The starting design is a nanobody that sits against a largely helical patch of its target, a GIY-YIG domain-containing protein from Alphaproteobacteria, using all three CDR loops and part of its framework. The structures and effects described here are computed predictions, and none rests on a binding measurement.

Target sequence: MELRVTRSAHVYVMTNKPMGILYIGVTDNLPARITAHRSGTGSEFCRKWQLKRLVYVEPFDRIDEAIAREKALKKWNRLWKLRLVCEANPEWADLFETISG

Starting nanobody: EVQLVESGGRLVRTGGSLRLSCAASGLTSSDPFASWFRQAPGKEREVVADINTNTGWTWHADFVKGRFTISRDNAKNTVYLQMNSLKPEDTAVYYCARGTGAGPSSYSHWGQGTQVTVSS

Structure prediction before any mutation:
């Protein structure tokens, strides 16, 4: 078992519903970025498709590592993105409350 | 060592049905994902269906939705592909694959393949 310390960067996935439209992003301030997406002041894509549910979070010690992971995930086909979320979050629960406290 | 053996491929007529089997030996619960791929002559291998054998979650490619169904029998360590309403375009070698992660490089074990041929 590996102890984890507070991470400075995150890769995340937003959706509108289980098995829905997926948006992959990266941030060094997860609560602020997700709040912006949920309020419509984040990405235009999330606003257009009303992607307000946070369904996947992956922490990183460094922002450059998170950016590399985000770029890799964006190249995955939809099956593998869906499998990533389903394995980590089988109920597709909105994780926003867990990060906002 | 995990070994995967596909069976059930044969010649069938258009509109027919076929069930493929993928039996695993030496498999543990640590290899939860099983997929069916197919490769037609001159084409790249493509994923057809996927199942998480631990949770039962399934996925099917759009080109087979409504016609093919992936399923499992964990007591026999076997994954199936039920193929209905077969078309000549479904002619290919079908492979099963098993792995532990989410991404495209997560497959660590592959079967030898079974030929499915759909005639007019």
């Amino acid at each position: 078992m590996e102890l984890r310390v507070t991470r400075s960067a995150h890769v995340y996935v937003m959706t509108n519903k289980p098995m829905g439209i997926l948006y992959i992003g990266v941030t060094d301030n997860l609560p602020a970025r997700i709040t912006a997406h949920r309020s419509g002041t984040g990405s235009e894509f999330c606003r257009k498709w009303q992607l307000k549910r946070l369904v996947y979070v992956e922490p990183f010690d460094r922002i450059d590592e998170a950016i590399a992971r985000e770029k890799a995930l964006k190249k995955w086909n939809r099956l593998w993105k869906l499998r990533l979320v389903c394995e980590a979050n089988p109920e597709w629960a909105d994780l926003f409350e867990t990060i906002s406290g | 060592e995990v070994q995967l053996v596909e069976s059930g491929g044969r010649l069938v007529r258009t509109g027919g049905s076929l069930r493929l089997s993928c039996a695993a030996s030496g498999l543990t619960s640590s290899d939860p994902f099983a997929s069916w791929f197919r490769q037609a002559p001159g084409k790249e291998r493509e994923v057809v269906a996927d199942i998480n054998t631990n949770t039962g979650w399934t996925w099917h490619a759009d080109f087979v939705k409504g016609r093919f169904t992936i399923s499992r029998d964990n007591a026999k360590n076997t994954v199936y592909l039920q193929m209905n309403s077969l078309k000549p375009e479904d002619t290919a070698v079908y492979y099963c694959a098993r792995g532990t992660g989410a991404g495209p490089s997560s497959y660590s074990h592959w079967g030898q393949g079974t030929q499915v041929t759909v005639s007019s």

The interface centres on the target's Arg83. The binder's Asp50 forms a salt bridge with it, while Ser106, Tyr107 and the backbone of Gly101, all in CDR3, supply hydrogen bonds. Nonpolar contacts surround this core. Val47, Asp50 and Trp59 of the binder lie against the target's Leu79, and binder Trp57 spans the target's Met19, Leu79, Leu82, Arg83 and Cys86. In CDR3, Ala102 meets the target's Trp76, Arg83 and Leu84, and Pro104 rests on its Trp76 and Trp80. CDR1 contributes Phe33. Each design below is made from, and compared with, the best one so far, called the parent.

The first design carries two CDR3 mutations, G101S/P104M. In the parent, the Gly101 backbone bonds to the target's Arg83, and Pro104 lies against its Trp76 and Trp80. Predicted affinity decreases, and the pair is set aside. No reliable bound arrangement emerges, so the new contacts are unknown, and this design alone cannot say which mutation is responsible.

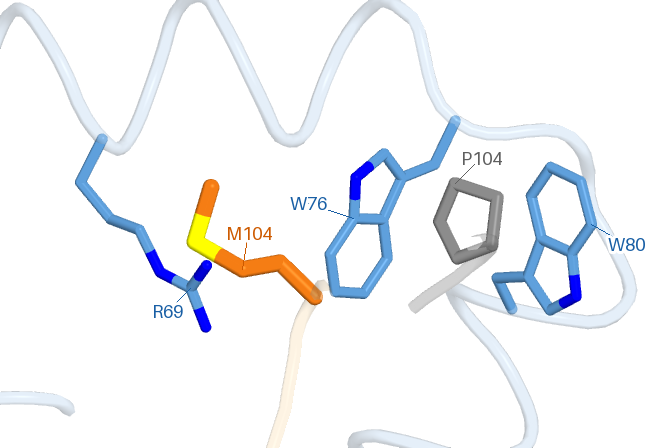
P104M overlaid on the parent's pose, with the old side chain gray, the new one orange and the target's Arg69, Trp76 and Trp80 blue. Each close-up shows one of several predicted models, with close polar atoms joined by dashes; the text goes by what most predictions agree on, which may be fewer bonds.

G101Q changes only the glycine whose backbone bonds to the target's Arg83. The mutation is predicted to be deleterious, and the binder cannot be placed with confidence. Glycine fits tight spaces and adopts backbone angles that other residues resist, so a side chain here may disturb the way the loop approaches the arginine. Gly101 stays.

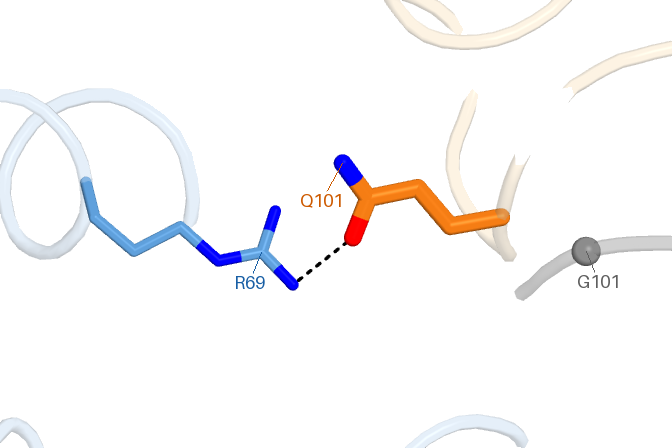
G101Q, shown with the target's Arg69.

F33Y adds a hydroxyl to the CDR1 ring that lies against the target's Arg83 and Glu87. Predicted affinity increases, and this design becomes the parent. Tyr33 preserves both contacts and adds a hydrogen bond to Glu87. Elsewhere, binder Tyr107 gains a hydrogen bond to the target's Trp80, while binder Trp57 loses its contact with Arg83. The likely advantage is that tyrosine offers the nearby carboxylate a donor without giving up aromatic packing.

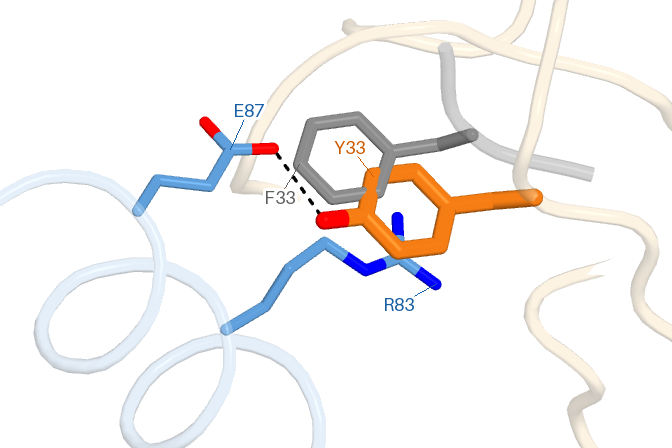
F33Y beside the target's Arg83 and Glu87.

Y107L puts an aliphatic side chain in place of the CDR3 tyrosine, which packs against the target's Trp80 and hydrogen-bonds to both Trp80 and Arg83. Predicted affinity decreases sharply, and Tyr107 is retained. The modelled complex is too uncertain to interpret, but leucine has neither a hydroxyl nor a flat ring, and it probably cannot serve those two target residues at once.

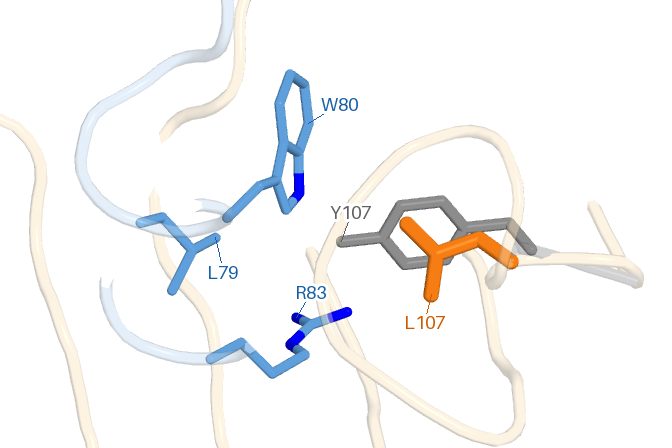
Y107L superimposed on the parent's pose, with the target's Leu79, Trp80 and Arg83.

P104T exchanges the proline resting on the target's Trp76 and Trp80 for a small polar residue. The change is predicted to be strongly deleterious, leaving no dependable pose, and is dropped. Proline restrains the backbone and packs well against aromatic faces, so threonine may cost the loop both its shape and its fit to the tryptophans.

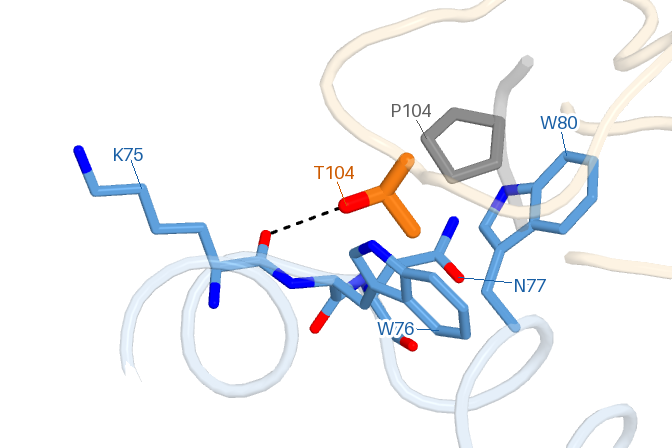
P104T among the target's Lys75, Trp76, Asn77 and Trp80.

P104L presents the same two target tryptophans with a larger, nonpolar side chain. Predicted affinity decreases, so the parent keeps its proline. Leu104 still contacts Trp80 but no longer Trp76. Binder Ala102 picks up a contact with Trp80, while binder Val47 parts from the target's Leu79 and binder Trp57 from its Met19. Hydrophobic character thus appears to replace only part of what proline provides.

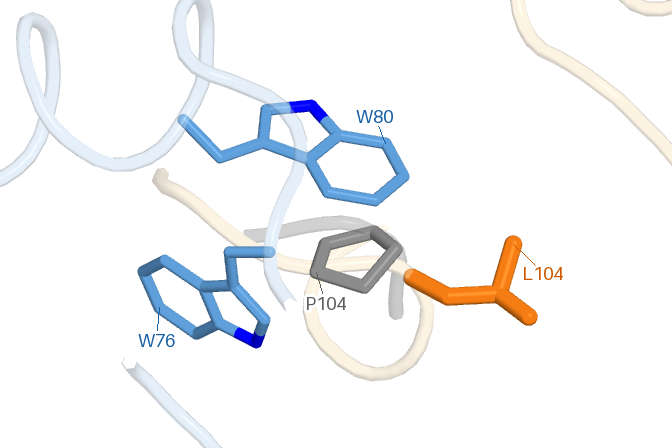
P104L next to the target's Trp76 and Trp80.

Y33G/Y107W alters two binder tyrosines. Tyr33 lies on the target's Arg83 and Glu87 and bonds to the latter, while Tyr107 lies on the target's Trp80 and bonds to it and to Arg83. A large decrease in predicted affinity follows, with no trustworthy placement of the binder. Both hydroxyls disappear, along with one ring, and the other ring grows. Any of these changes could contribute, and neither mutation is kept.

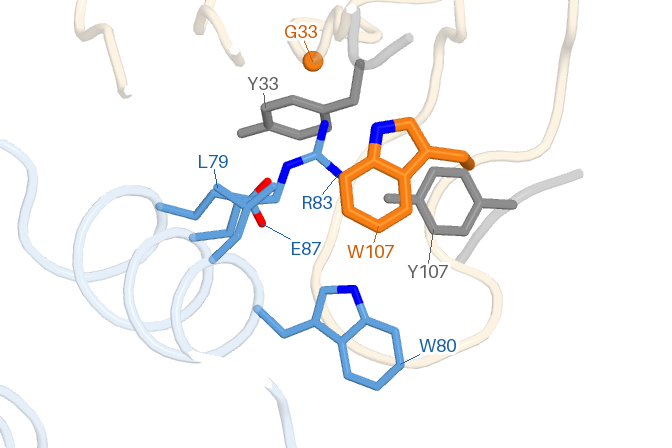
Y33G/Y107W with the target's Leu79, Trp80, Arg83 and Glu87.

D31F/T100S changes Asp31 in CDR1, which has no persistent contact with the target, and Thr100 in CDR3, which only grazes the target's Glu87. The pair is predicted to be beneficial, and both mutations pass into the parent. Phe31 likewise finds no lasting partner, and Ser100 remains at the fringe of Glu87. The contacts do not explain the gain, nor can it be assigned to either mutation alone.

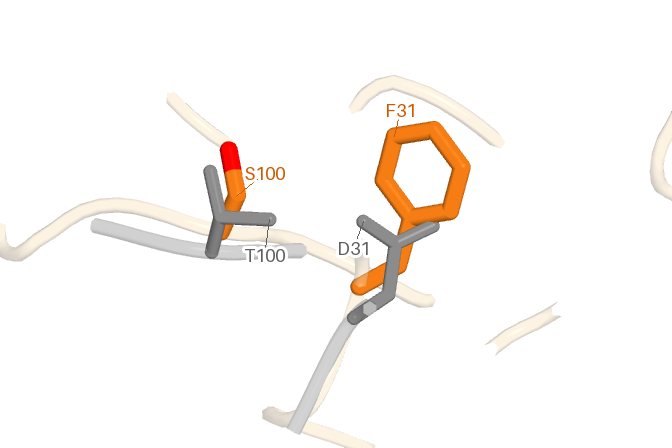
D31F/T100S, with no target residue near enough to be drawn.

W59V places a small branched residue in CDR2, where the parent's tryptophan contacts the target's Asn77 and Leu79. Predicted affinity decreases greatly, and Trp59 stays. Val59 touches the target's Leu79, Leu82 and Arg83, while binder Trp57 loses its hold on Leu79. That a smaller residue reaches new partners suggests the binder has shifted, perhaps because the broad indole ring helps seat CDR2 over Leu79.

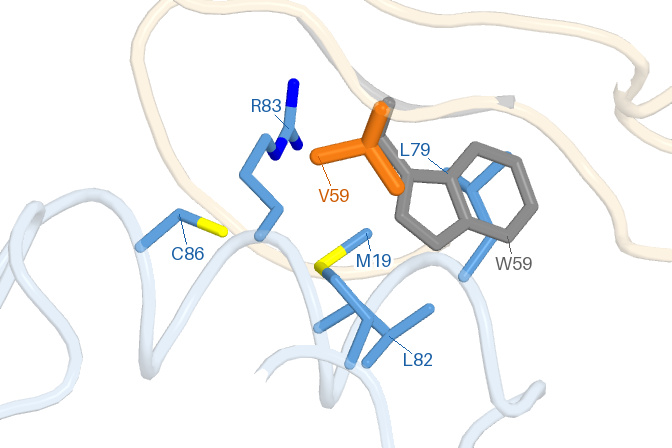
W59V with the parent overlaid on the new pose, showing the target's Met19, Leu79, Leu82, Arg83 and Cys86.

G99A adds a methyl group near the start of CDR3, at a glycine that makes no consistent contact with the target. Predicted affinity increases, and the mutation is carried forward. Ala99 itself only brushes the target's Arg83, but the backbone of binder Ala102 gains a hydrogen bond to that arginine. Binder Trp59 gives up its contact with the target's Asn77, and Tyr107 its hydrogen bond to the target's Trp80. Alanine is less flexible than glycine and may act indirectly, settling the loop around Arg83.

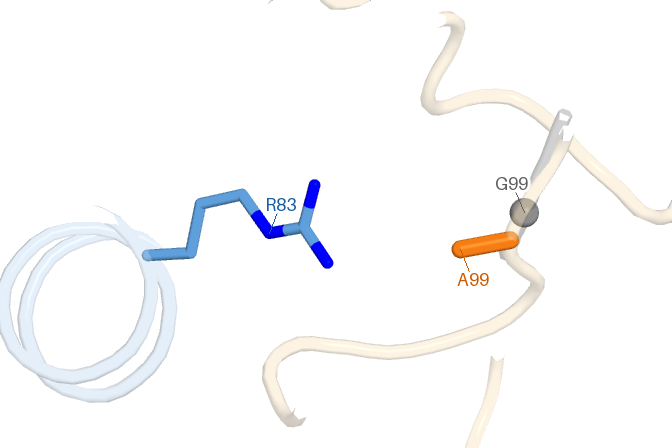
G99A alongside the target's Arg83.

P104V substitutes a nonpolar residue of similar size for the proline that contacts the target's Trp76 and Trp80. It is predicted to be highly deleterious and is not adopted. No convincing complex is obtained. Valine, like threonine, branches at its beta carbon, which may suit this turn especially poorly. Matching proline's size and hydrophobicity does not seem to be enough.

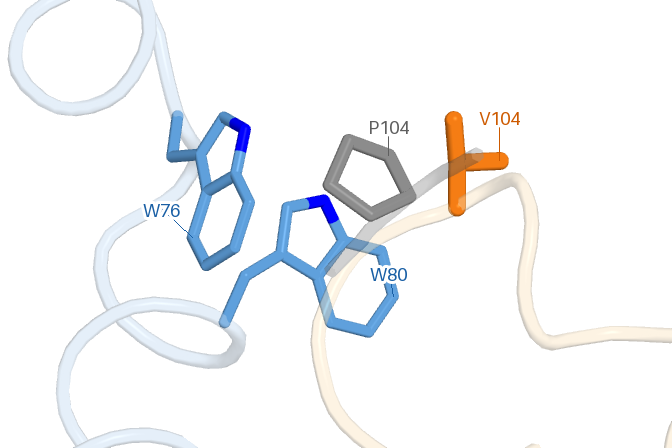
P104V beside the target's Trp76 and Trp80.

Y33V/P104L makes two ring positions open-chain and aliphatic. In the parent, Tyr33 covers the target's Arg83 and Glu87, bonding to the glutamate, and Pro104 meets the target's tryptophan pair. Predicted affinity decreases steeply, the binding geometry is uncertain, and the parent stands. P104L is unfavorable by itself in an earlier parent, and losing the tyrosine plausibly adds to the cost, although Y33V is not examined alone.

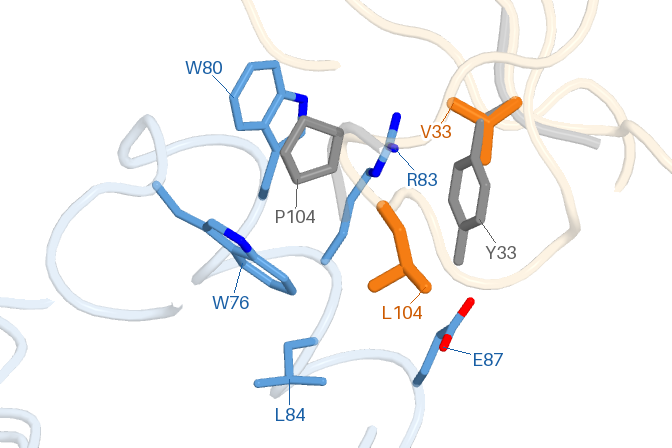
Y33V/P104L laid over the parent's pose, with the target's Trp76, Trp80, Arg83, Leu84 and Glu87.

N54R introduces a positive charge in CDR2, at an asparagine with no regular partner on the target. The mutation is predicted to be neutral and is not taken up. Arg54 forms no stable contact either, so its charge presumably has little to act on.

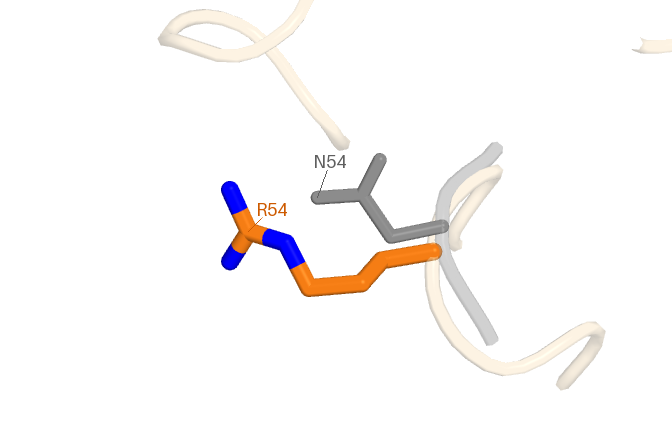
N54R, with no target residue within drawing distance.

P104S/Y107W changes two CDR3 residues that share the target's Trp80. The proline also touches the target's Trp76, and the tyrosine bonds to its Arg83. The combination is predicted to be severely deleterious and is discarded. Without a credible pose the effects cannot be traced, but serine probably loosens the loop, and tryptophan, though aromatic, lacks the oxygen with which tyrosine can accept a hydrogen bond from arginine.

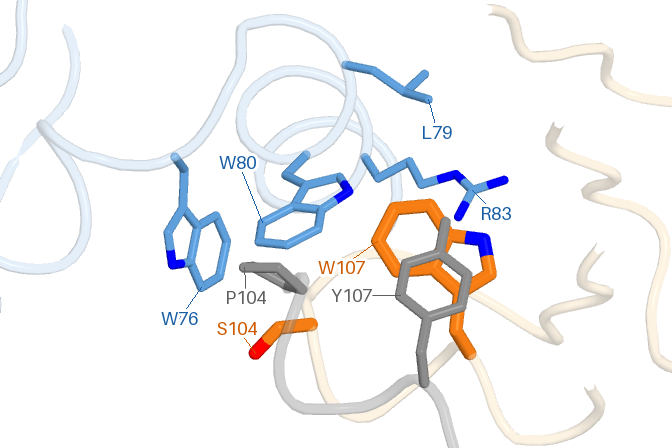
P104S/Y107W with the target's Trp76, Leu79, Trp80 and Arg83.

P104W/S106E puts a large aromatic residue where proline meets the target's Trp76 and Trp80, and an acid where Ser106 now only skims its Arg83. Predicted affinity decreases markedly, and the parent is unchanged. Aromatic stacking and another salt bridge are conceivable, but no well-defined complex supports either. Loss of the proline may be sufficient explanation, which leaves the effect of Glu106 unknown.

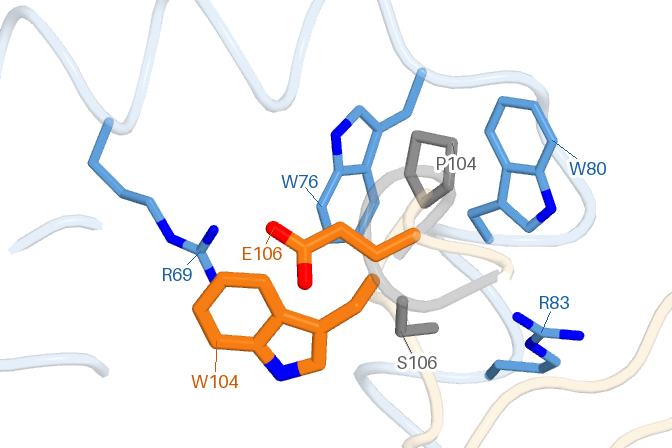
P104W/S106E overlaid on the parent's pose, with the target's Arg69, Trp76, Trp80 and Arg83.

G103E/Y107L replaces a CDR3 glycine that lightly touches the target's Trp76, Trp80 and Arg83, together with the tyrosine that rests on Trp80 and bonds to Arg83. The decrease in predicted affinity is large, and the binder's position is unresolved. Y107L alone is very costly in an earlier parent and could account for this result. Glutamate might also crowd the tryptophans, but its share is not isolated. Neither mutation is kept.

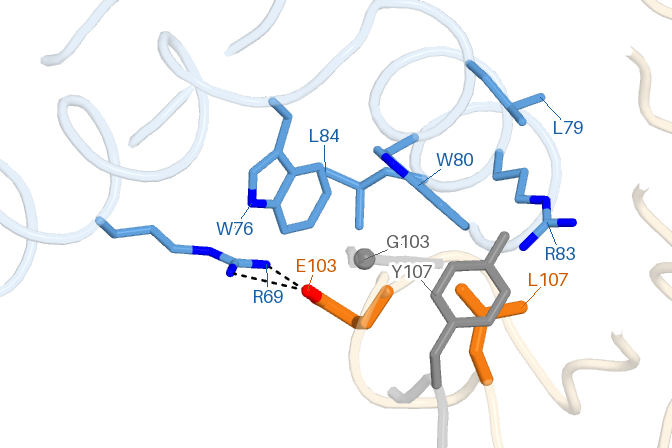
G103E/Y107L amid the target's Arg69, Trp76, Leu79, Trp80, Arg83 and Leu84.

P32I replaces a CDR1 proline that has no sustained contact with the target. The predicted effect is neutral, and the parent remains as it is. Ile32 also stays out of the interface. Unlike Pro104, this proline has no target surface to fit, which may be why it can be exchanged.

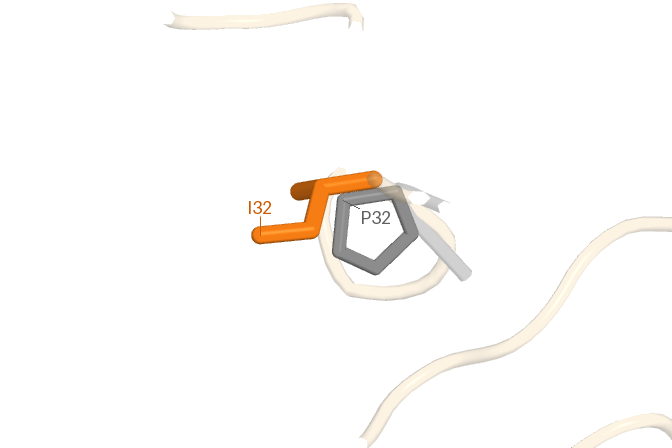
P32I, with no target residue close enough to appear.

The best design overall is D31F/F33Y/G99A/T100S. Its predicted affinity is far higher than that of the starting nanobody, although its interface is modelled with only moderate confidence.

Final nanobody: EVQLVESGGRLVRTGGSLRLSCAASGLTSSFPYASWFRQAPGKEREVVADINTNTGWTWHADFVKGRFTISRDNAKNTVYLQMNSLKPEDTAVYYCARASGAGPSSYSHWGQGTQVTVSS

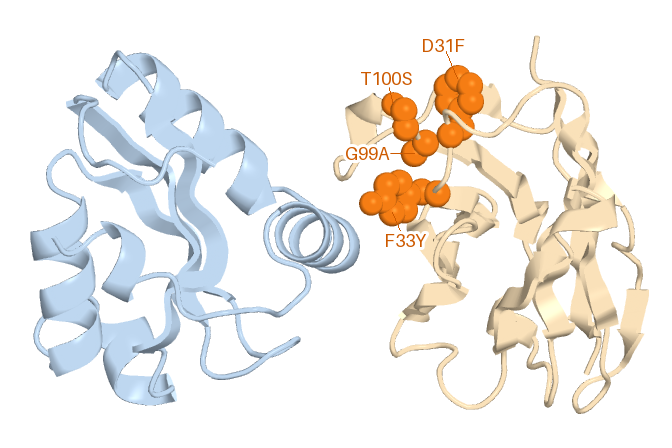
The whole final complex, with the target pale blue, the binder pale orange and the side chains of D31F/F33Y/G99A/T100S as orange spheres.

The predictions favor a binder that surrounds the target's Arg83 with oxygen atoms. These come from an acidic side chain at binder position 50, a tyrosine hydroxyl at 107 and the backbone of Gly101 and Ala102, with alanine preferred over glycine at 99. Tyrosine at 33 lies against the same arginine while bonding to the target's Glu87. The neighboring nonpolar surface calls for closely fitting hydrophobic partners. The binder's Val47, Trp57 and Trp59 cover the target's Leu79, and Pro104 meets the target's Trp76 and Trp80, with Tyr107 and framework Phe37 also lying against Trp80. Binder Phe31 and Ser100 are favored as a pair, for reasons the contacts do not reveal.

The changes to avoid, on these predictions, are replacing Pro104, even with another hydrophobic residue, trading the rings at 59 or 107 for smaller aliphatic groups, and adding a side chain at 101. Binder positions 32 and 54, away from the interface, tolerate the substitutions tried but gain nothing from them.